# A nanobody against bacterial S-adenosylmethionine decarboxylase

The target, S-adenosylmethionine decarboxylase: MKNLAPDIFRKRLLVEGYFTIPVDEQTLIHFFQHFTTQLSMRTYGAPIVHTTSGEGKAANQGYDAFVPLIDSGIYIAVWSQQQFLSAIIYTCKDFSEAEALSVIQTYFGITETASTLF

The starting nanobody, numbered sequentially along its chain: QVQLQESGGGLVQPGGSLRLSCAASGGTFDDAILSWVRQAPGEGREWVSSINTPFDRTFYADSVKGRFTIARDNVKNTLYLLMDSLKSDDTAVYYCAKLSYSSGGRGTKHWGQGTQVTVSS

Co-folded model of the target and the binder:
């Protein structure tokens, strides 16, 4: 991807995988608290978590979660039936990819992980 | 390499209690997902409970919630499953499992040998 603005720092990490613990709203709220504390990221506001009921279809049940950071944001999509999550950390500040990956993997018990910077 | 060994299984009456233990050697329980998984005769493995470390958040299958408690003791390097209000449907071999990660890699799962729990009316 061409870097259209080389003087503007942007770091974007996508992490996805299959989790092995139950995930609900409280799981996501607690994760954001741990993740941001561990990575020394300051939040701008409380996490926003939207539950998709699936409208009677369990395969569509999941969550969309976001926490605004002072200089960034973190988004997580959860597919409950598939036990799959996809998280993006978008920052204008540097952070440790290895530490971010470790916290995500160990918090959710990810068995199969894919990650990329973009 | 971590070795896991379960103990504490046995025969118990319905409504009874048992405590299972899982001792680790050759490693620790740090930075891992620790789980209990059970297998009844002729059935597949069923996840029972997990605890993520170092966060110590606990998780339970609906079938055991309110009756079973997962806990760990870092000093003794031991994982526990406290089982109360046991039912015949809880009869199974109970396995301890540890899911841990190498740097940036896929999780590695270690299993114990299992301990038999029999709930007999």
């Amino acid at each position: 991807m061409k870097n259209l603005a080389p003087d503007i720092f942007r770091k974007r990490l996508l992490v996805e995988g299959y989790f092995t613990i139950p995930v609900d709203e409280q799981t996501l709220i607690h994760f954001f608290q741990h993740f941001t504390t561990q990575l020394s990221m300051r939040t701008y506001g409380a996490p926003i978590v939207h539950t998709t009921s699936g409208e009677g279809k369990a395969a569509n049940q999941g969550y969309d979660a976001f926490v605004p950071l002072i200089d960034s944001g973190i988004y997580i999509a959860v597919w409950s039936q598939q036990q799959f999550l996809s998280a993006i950390i978008y920052t204008c500040k540097d952070f440790s990819e290895a530490e971010a990956l470790s916290v995500i993997q160990t918090y959710f018990g990810i068995t199969e992980t894919a990650s990329t910077l973009f | 390499q971590v070795q896991l060994q379960e103990s504490g299984g046995g025969l118990v009456q319905p409504g009874g209690s048992l405590r299972l233990s899982c001792a680790a050697s050759g490693g620790t329980f740090d930075d891992a997902i620790l789980s209990w998984v059970r297998q009844a005769p002729g059935e597949g493995r069923e996840w029972v409970s997990s605890i993520n470390t170092p966060f110590d958040r606990t998780f339970y299958a609906d079938s055991v919630k309110g009756r079973f408690t997962i806990a760990r003791d870092n000093v003794k390097n031991t994982l526990y499953l406290l089982m109360d209000s046991l039912k015949s449907d809880d009869t199974a071999v109970y396995y301890c499992a540890k899911l841990s990660y190498s740097s940036g890699g896929r999780g590695t799962k270690h299993w114990g040998q299992g301990t038999q729990v029999t709930v007999s009316s």

All structures here were computed rather than measured, and every effect on binding is a prediction drawn from them.

## CDR3 and the edge of CDR2

The first candidate carried G107->A in the nanobody's CDR3 and ranked far better than the starting design. Glycine had only grazed target T111, a strand residue, whereas alanine packed against it. The added methyl group probably filled a small gap, and it may also have steadied the loop, since alanine allows fewer backbone conformations than glycine. This candidate became the template, the best design so far and the basis for further mutation.

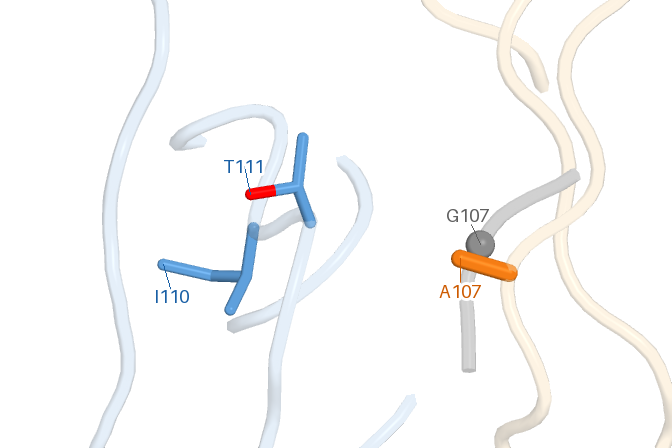
G107->A beside target I110 and T111, with the old side chain in gray, the new one in orange and target residues in blue. In every panel, a dashed line is a polar contact in that particular model; a bond that most other predictions lack is treated as absent in the text.

The CDR3 mutation Y101->P was predicted to impair binding. Tyrosine had hydrogen-bonded to the backbone of target Q105 and I110 and packed against both, while proline kept only the packing with Q105. Binder I33 also lost target T106, and binder R57 lost its hydrogen bond and packing with target Y107. In exchange, binder N52 settled against Y107, and binder G105 and A107 formed backbone hydrogen bonds with target T113 and T111, respectively. These gains apparently did not cover the losses, and the template was retained.

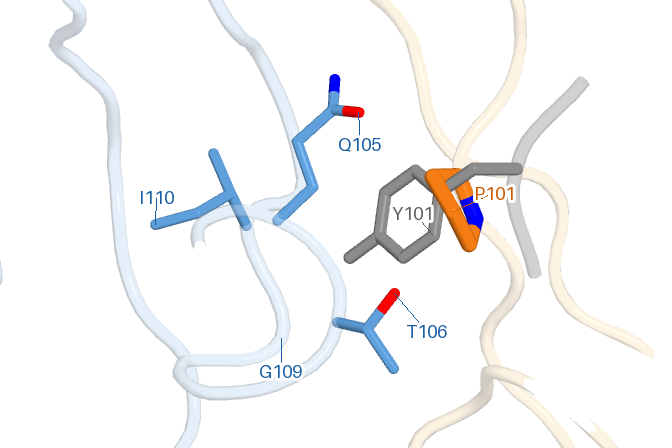
Y101->P with target Q105, T106, G109 and I110.

With F59->V in CDR2, the candidate scored far below the template. The phenylalanine ring had rested on I21 and P22 in a target loop, but the valine variant could not be placed reliably on the target. Aromatic rings pack well against proline and aliphatic side chains, and valine, although hydrophobic, was probably too short to cover this patch.

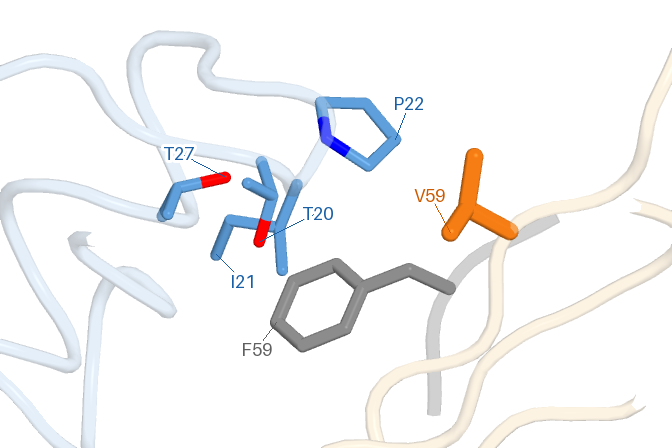
F59->V near target T20, I21, P22 and T27.

The predicted effect of K109->I in CDR3 was strongly negative. Lysine had made no persistent contact with the target, and the variant had no well-defined binding mode, so contacts did not explain the result. One possibility was that this position suited a flexible, charged side chain better than a branched hydrophobic one. The template kept its lysine.

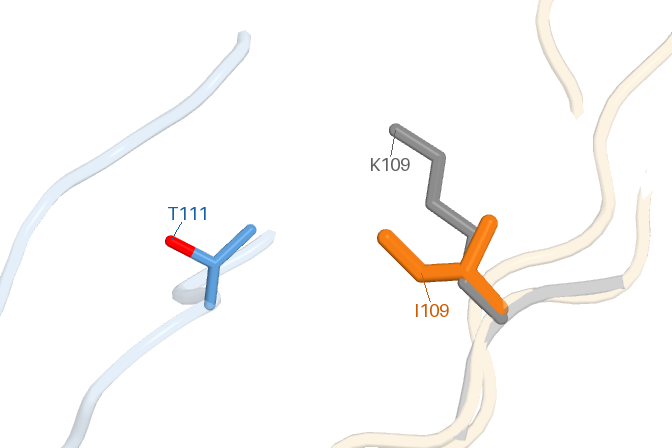
K109->I overlaid on the template's pose, with target T111.

## The CDRs facing the target's helix and loops

A32->N in CDR1 gave a much lower predicted affinity. Alanine had lightly brushed target T106, and asparagine held no lasting contact in its place. So small a loss hardly accounted for the outcome, although the larger, polar side chain may have disturbed the loop that presented binder I33.

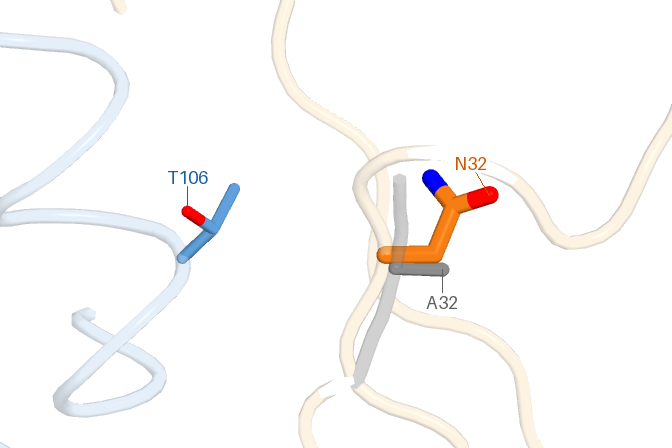
A32->N beside target T106.

The candidate with S50->F in CDR2 ranked far worse than the template. Serine had been in marginal contact with target I21, whereas phenylalanine lay against target P22. Elsewhere, binder Y101 gained packing with target G109, and binder I33 lost target T106. These exchanges offered no clear explanation, but a bulky ring in the space of a serine may have crowded its neighbors. New hydrophobic contact was not enough to make a better design.

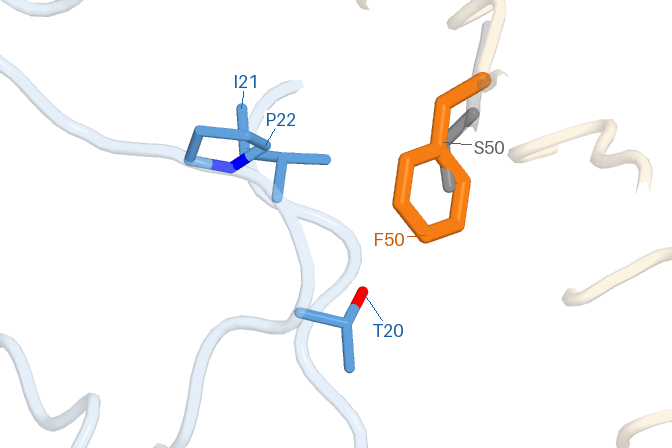
S50->F with target T20, I21 and P22.

In CDR3, Y101->S was predicted to impair binding severely. Where tyrosine had supplied both packing and hydrogen bonds at target Q105 and I110, the serine variant yielded no dependable complex. Serine retained a hydroxyl group but held it much closer to the backbone. Together with the proline result, this suggested that the position needed tyrosine's reach and broad ring.

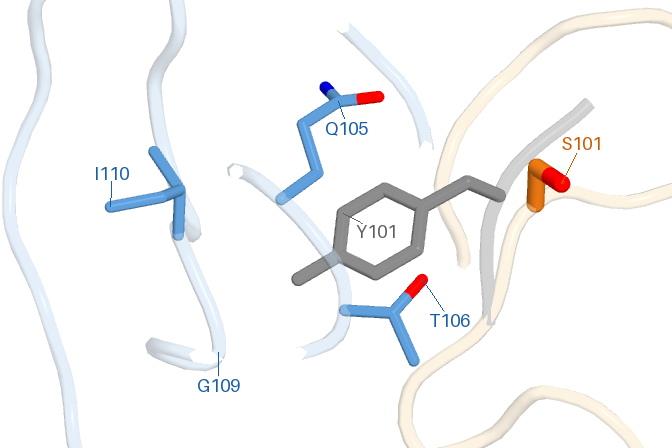
Y101->S overlaid on the template's pose, with target Q105, T106, G109 and I110.

The CDR1 candidate I33->R scored far below the template. Isoleucine had nestled against target T106 and G109, where a helix gave way to a loop, and with arginine the nanobody found no convincing placement. Because glycine lacks a side chain, a compact nonpolar group can approach it closely. A long, charged side chain was probably hard to fit there and costly to remove from water. The template still carried only G107->A.

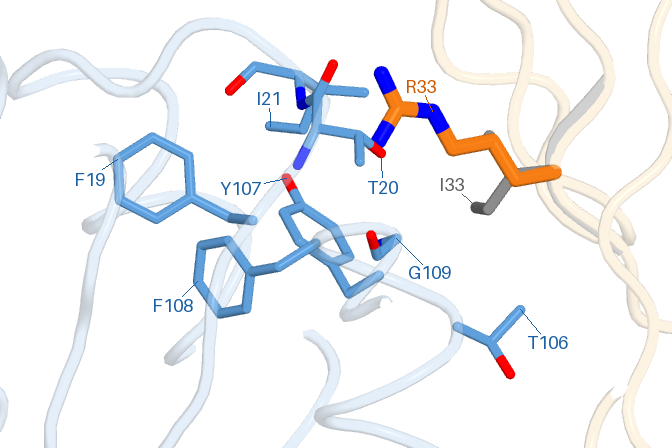
I33->R overlaid on the template's pose, among target residues including I21, T106, Y107 and G109.

## CDR3 along the target's strand and helix

K109->R in CDR3 was predicted to improve binding. Unlike lysine, which had no stable partner on the target, arginine just reached target T20 and T111. Binder N52 also gained packing with target Y107, while binder R57 lost its hydrogen bond to that residue. Arginine preserved the positive charge that isoleucine had removed, and its broader guanidinium group may have helped it reach the surface, though such light contacts left the cause uncertain. The candidate became the template, now carrying G107->A and K109->R.

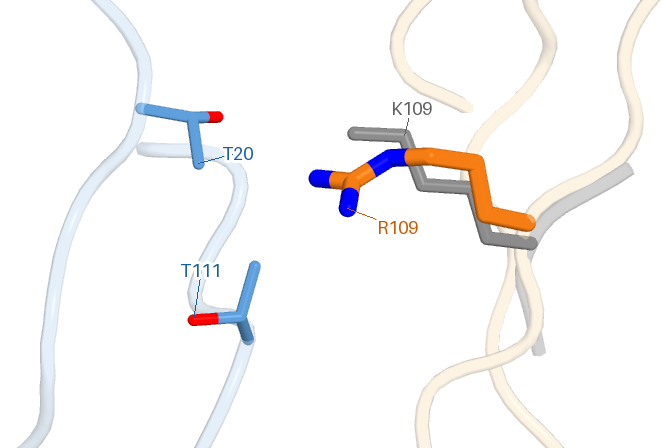
K109->R with target T20 and T111.

Nearby in CDR3, G104->S left the predicted affinity essentially unchanged. Neither glycine nor serine engaged the target consistently, so the small polar side chain seemed to be tolerated without adding anything. The mutation was not carried forward.

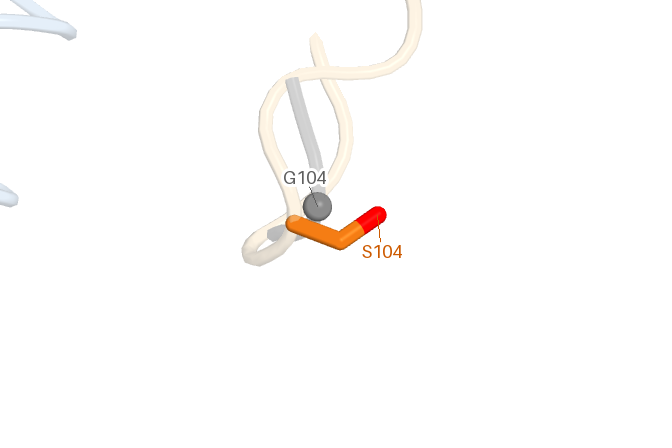
G104->S, with no target residue near enough to be shown.

Y101->P was then made on the current template, and the candidate ranked far worse. Tyrosine had packed against target Q105, T106 and I110 and hydrogen-bonded to the backbone of Q105 and I110, of which proline preserved only the Q105 packing. Binder I33 again lost target T106, and binder G105 lost its backbone hydrogen bond to target Q105. The backbone bonds gained by the earlier proline candidate did not appear as gains here, which may explain the heavier penalty. The cost of a mutation could thus depend on the surrounding sequence.

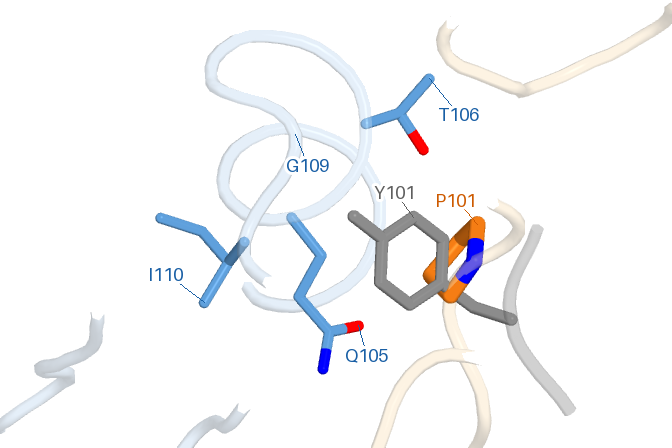
Y101->P on the updated template, with target Q105, T106, G109 and I110.

## CDR1 and CDR2 around target Y107

For N52->L in CDR2, the predicted effect was large and negative. Asparagine had hydrogen-bonded to the backbone of target Y107 while also packing against that residue, and the leucine variant could not be positioned with confidence. Leucine is similar in size, but its side chain cannot form hydrogen bonds. It may therefore have left a polar backbone group on the target without a partner.

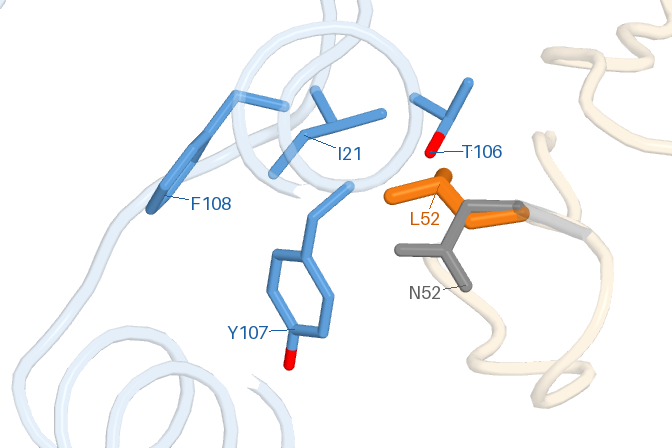
N52->L overlaid on the template's pose, with target I21, T106, Y107 and F108.

Predicted affinity was much lower with F55->H, also in CDR2. Phenylalanine had sat against target H34, V103, T106 and Y107, all helical residues, whereas the histidine variant gave no trustworthy arrangement of the two proteins. Histidine is aromatic but smaller and more polar, so this site probably depended on hydrophobic surface as well as a flat ring.

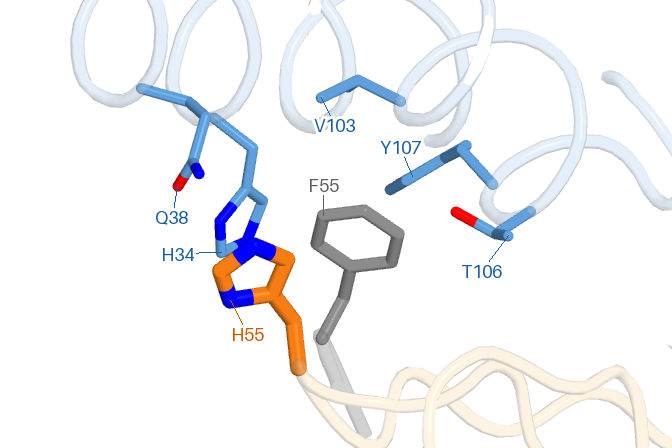
F55->H overlaid on the template's pose, with target H34, Q38, V103, T106 and Y107.

The candidate carrying I33->L in CDR1 scored above the template. Isoleucine had contacted target T106 and G109, and leucine kept G109 while exchanging T106 for target I21. The two isomers are similarly hydrophobic, but leucine branches one carbon farther from the backbone. That shape appeared to give it a more nonpolar partner without the charge that arginine had introduced. I33->L joined G107->A and K109->R in the template.

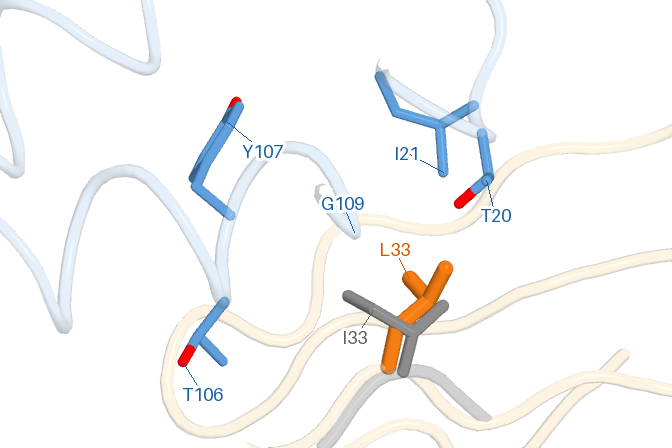
I33->L with target T20, I21, T106, Y107 and G109.

Back in CDR2, N52->R was predicted to impair binding greatly. The template's asparagine had fitted against target Y107 and bonded to its backbone, but no reliable complex emerged with arginine. Although arginine can donate hydrogen bonds, its donors lie at the end of a much longer, charged side chain, probably too far out to reproduce that geometry.

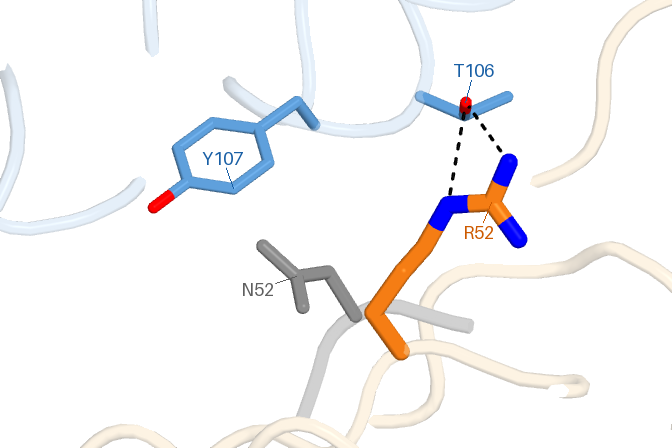
N52->R beside target T106 and Y107.

At the same position, N52->S ranked far worse than the template. Serine still lay against target Y107 but no longer bonded to its backbone. Binder T53 gained a backbone hydrogen bond to target T106 and binder F59 gained packing with Y107, while binder F55 lost its hold on both T106 and Y107. The short side chain seemed to let CDR2 shift into a poorer arrangement. Taken together, leucine, arginine and serine pointed to a need for both the length and the polar amide of asparagine.

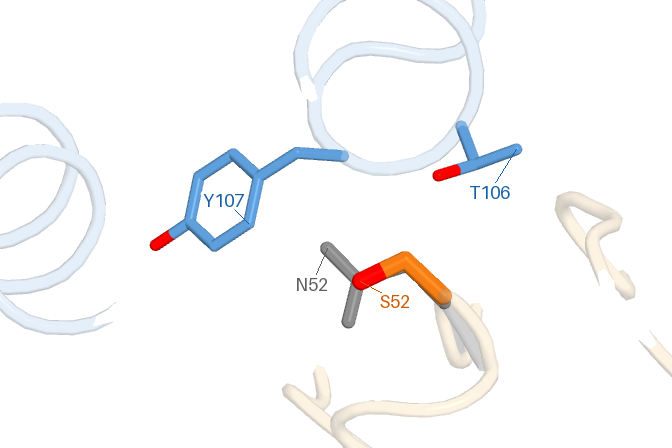
N52->S with target T106 and Y107.

T53->V in CDR2 had a strongly negative predicted effect. Threonine had made glancing contact with target T106, and valine maintained none with the target. Binder N52 gained a hydrogen bond to the T106 backbone and binder P54 packed against T106, but binder L33 lost target G109. Valine differs from threonine by a methyl in place of a hydroxyl, so the hydroxyl may have helped to position the loop. The mutation was not kept.

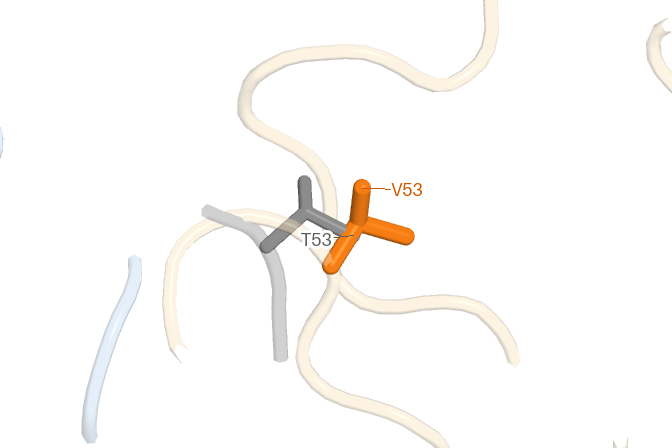
T53->V, with no target residue close enough to appear.

## The complete interface

The best design overall combined I33->L, G107->A and K109->R. It ranked far better than the starting nanobody, and its interface was predicted with confidence.

Its sequence: QVQLQESGGGLVQPGGSLRLSCAASGGTFDDALLSWVRQAPGEGREWVSSINTPFDRTFYADSVKGRFTIARDNVKNTLYLLMDSLKSDDTAVYYCAKLSYSSGGRATRHWGQGTQVTVSS

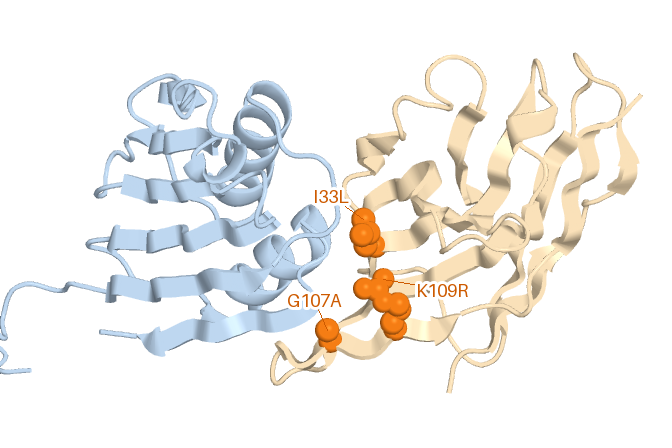
The whole final complex, with the target in pale blue, the nanobody in pale orange and the side chains that differ from the start as orange spheres.

The predictions favored a binder that gripped the target's Q105 to T111 segment and the loop containing target I21 and P22. Aromatic side chains appeared to carry much of this interface. Binder F55 covered target H34, V103, T106 and Y107, binder F59 covered target I21, P22 and T27, and binder Y101 combined packing with hydrogen bonds to the backbone of target Q105 and I110. Binder N52 supplied a short amide for the backbone of target Y107. Binder W47, R57, L99 and G105 also contacted target P22, H30, G109 and Q105, respectively, but their importance was not tested by mutation.

Around these anchors, the predictions favored modest changes in the binder: a hydrophobic leucine at 33 for target I21 and G109, an alanine at 107 for target T111, and a positively charged arginine at 109. Position 104 accepted either glycine or serine. They disfavored shrinking the aromatic anchors or making them more polar, replacing N52, placing arginine at 33 or placing isoleucine at 109. They also favored leaving binder A32, S50 and T53 as they were, since even residues with little direct contact could be costly to change.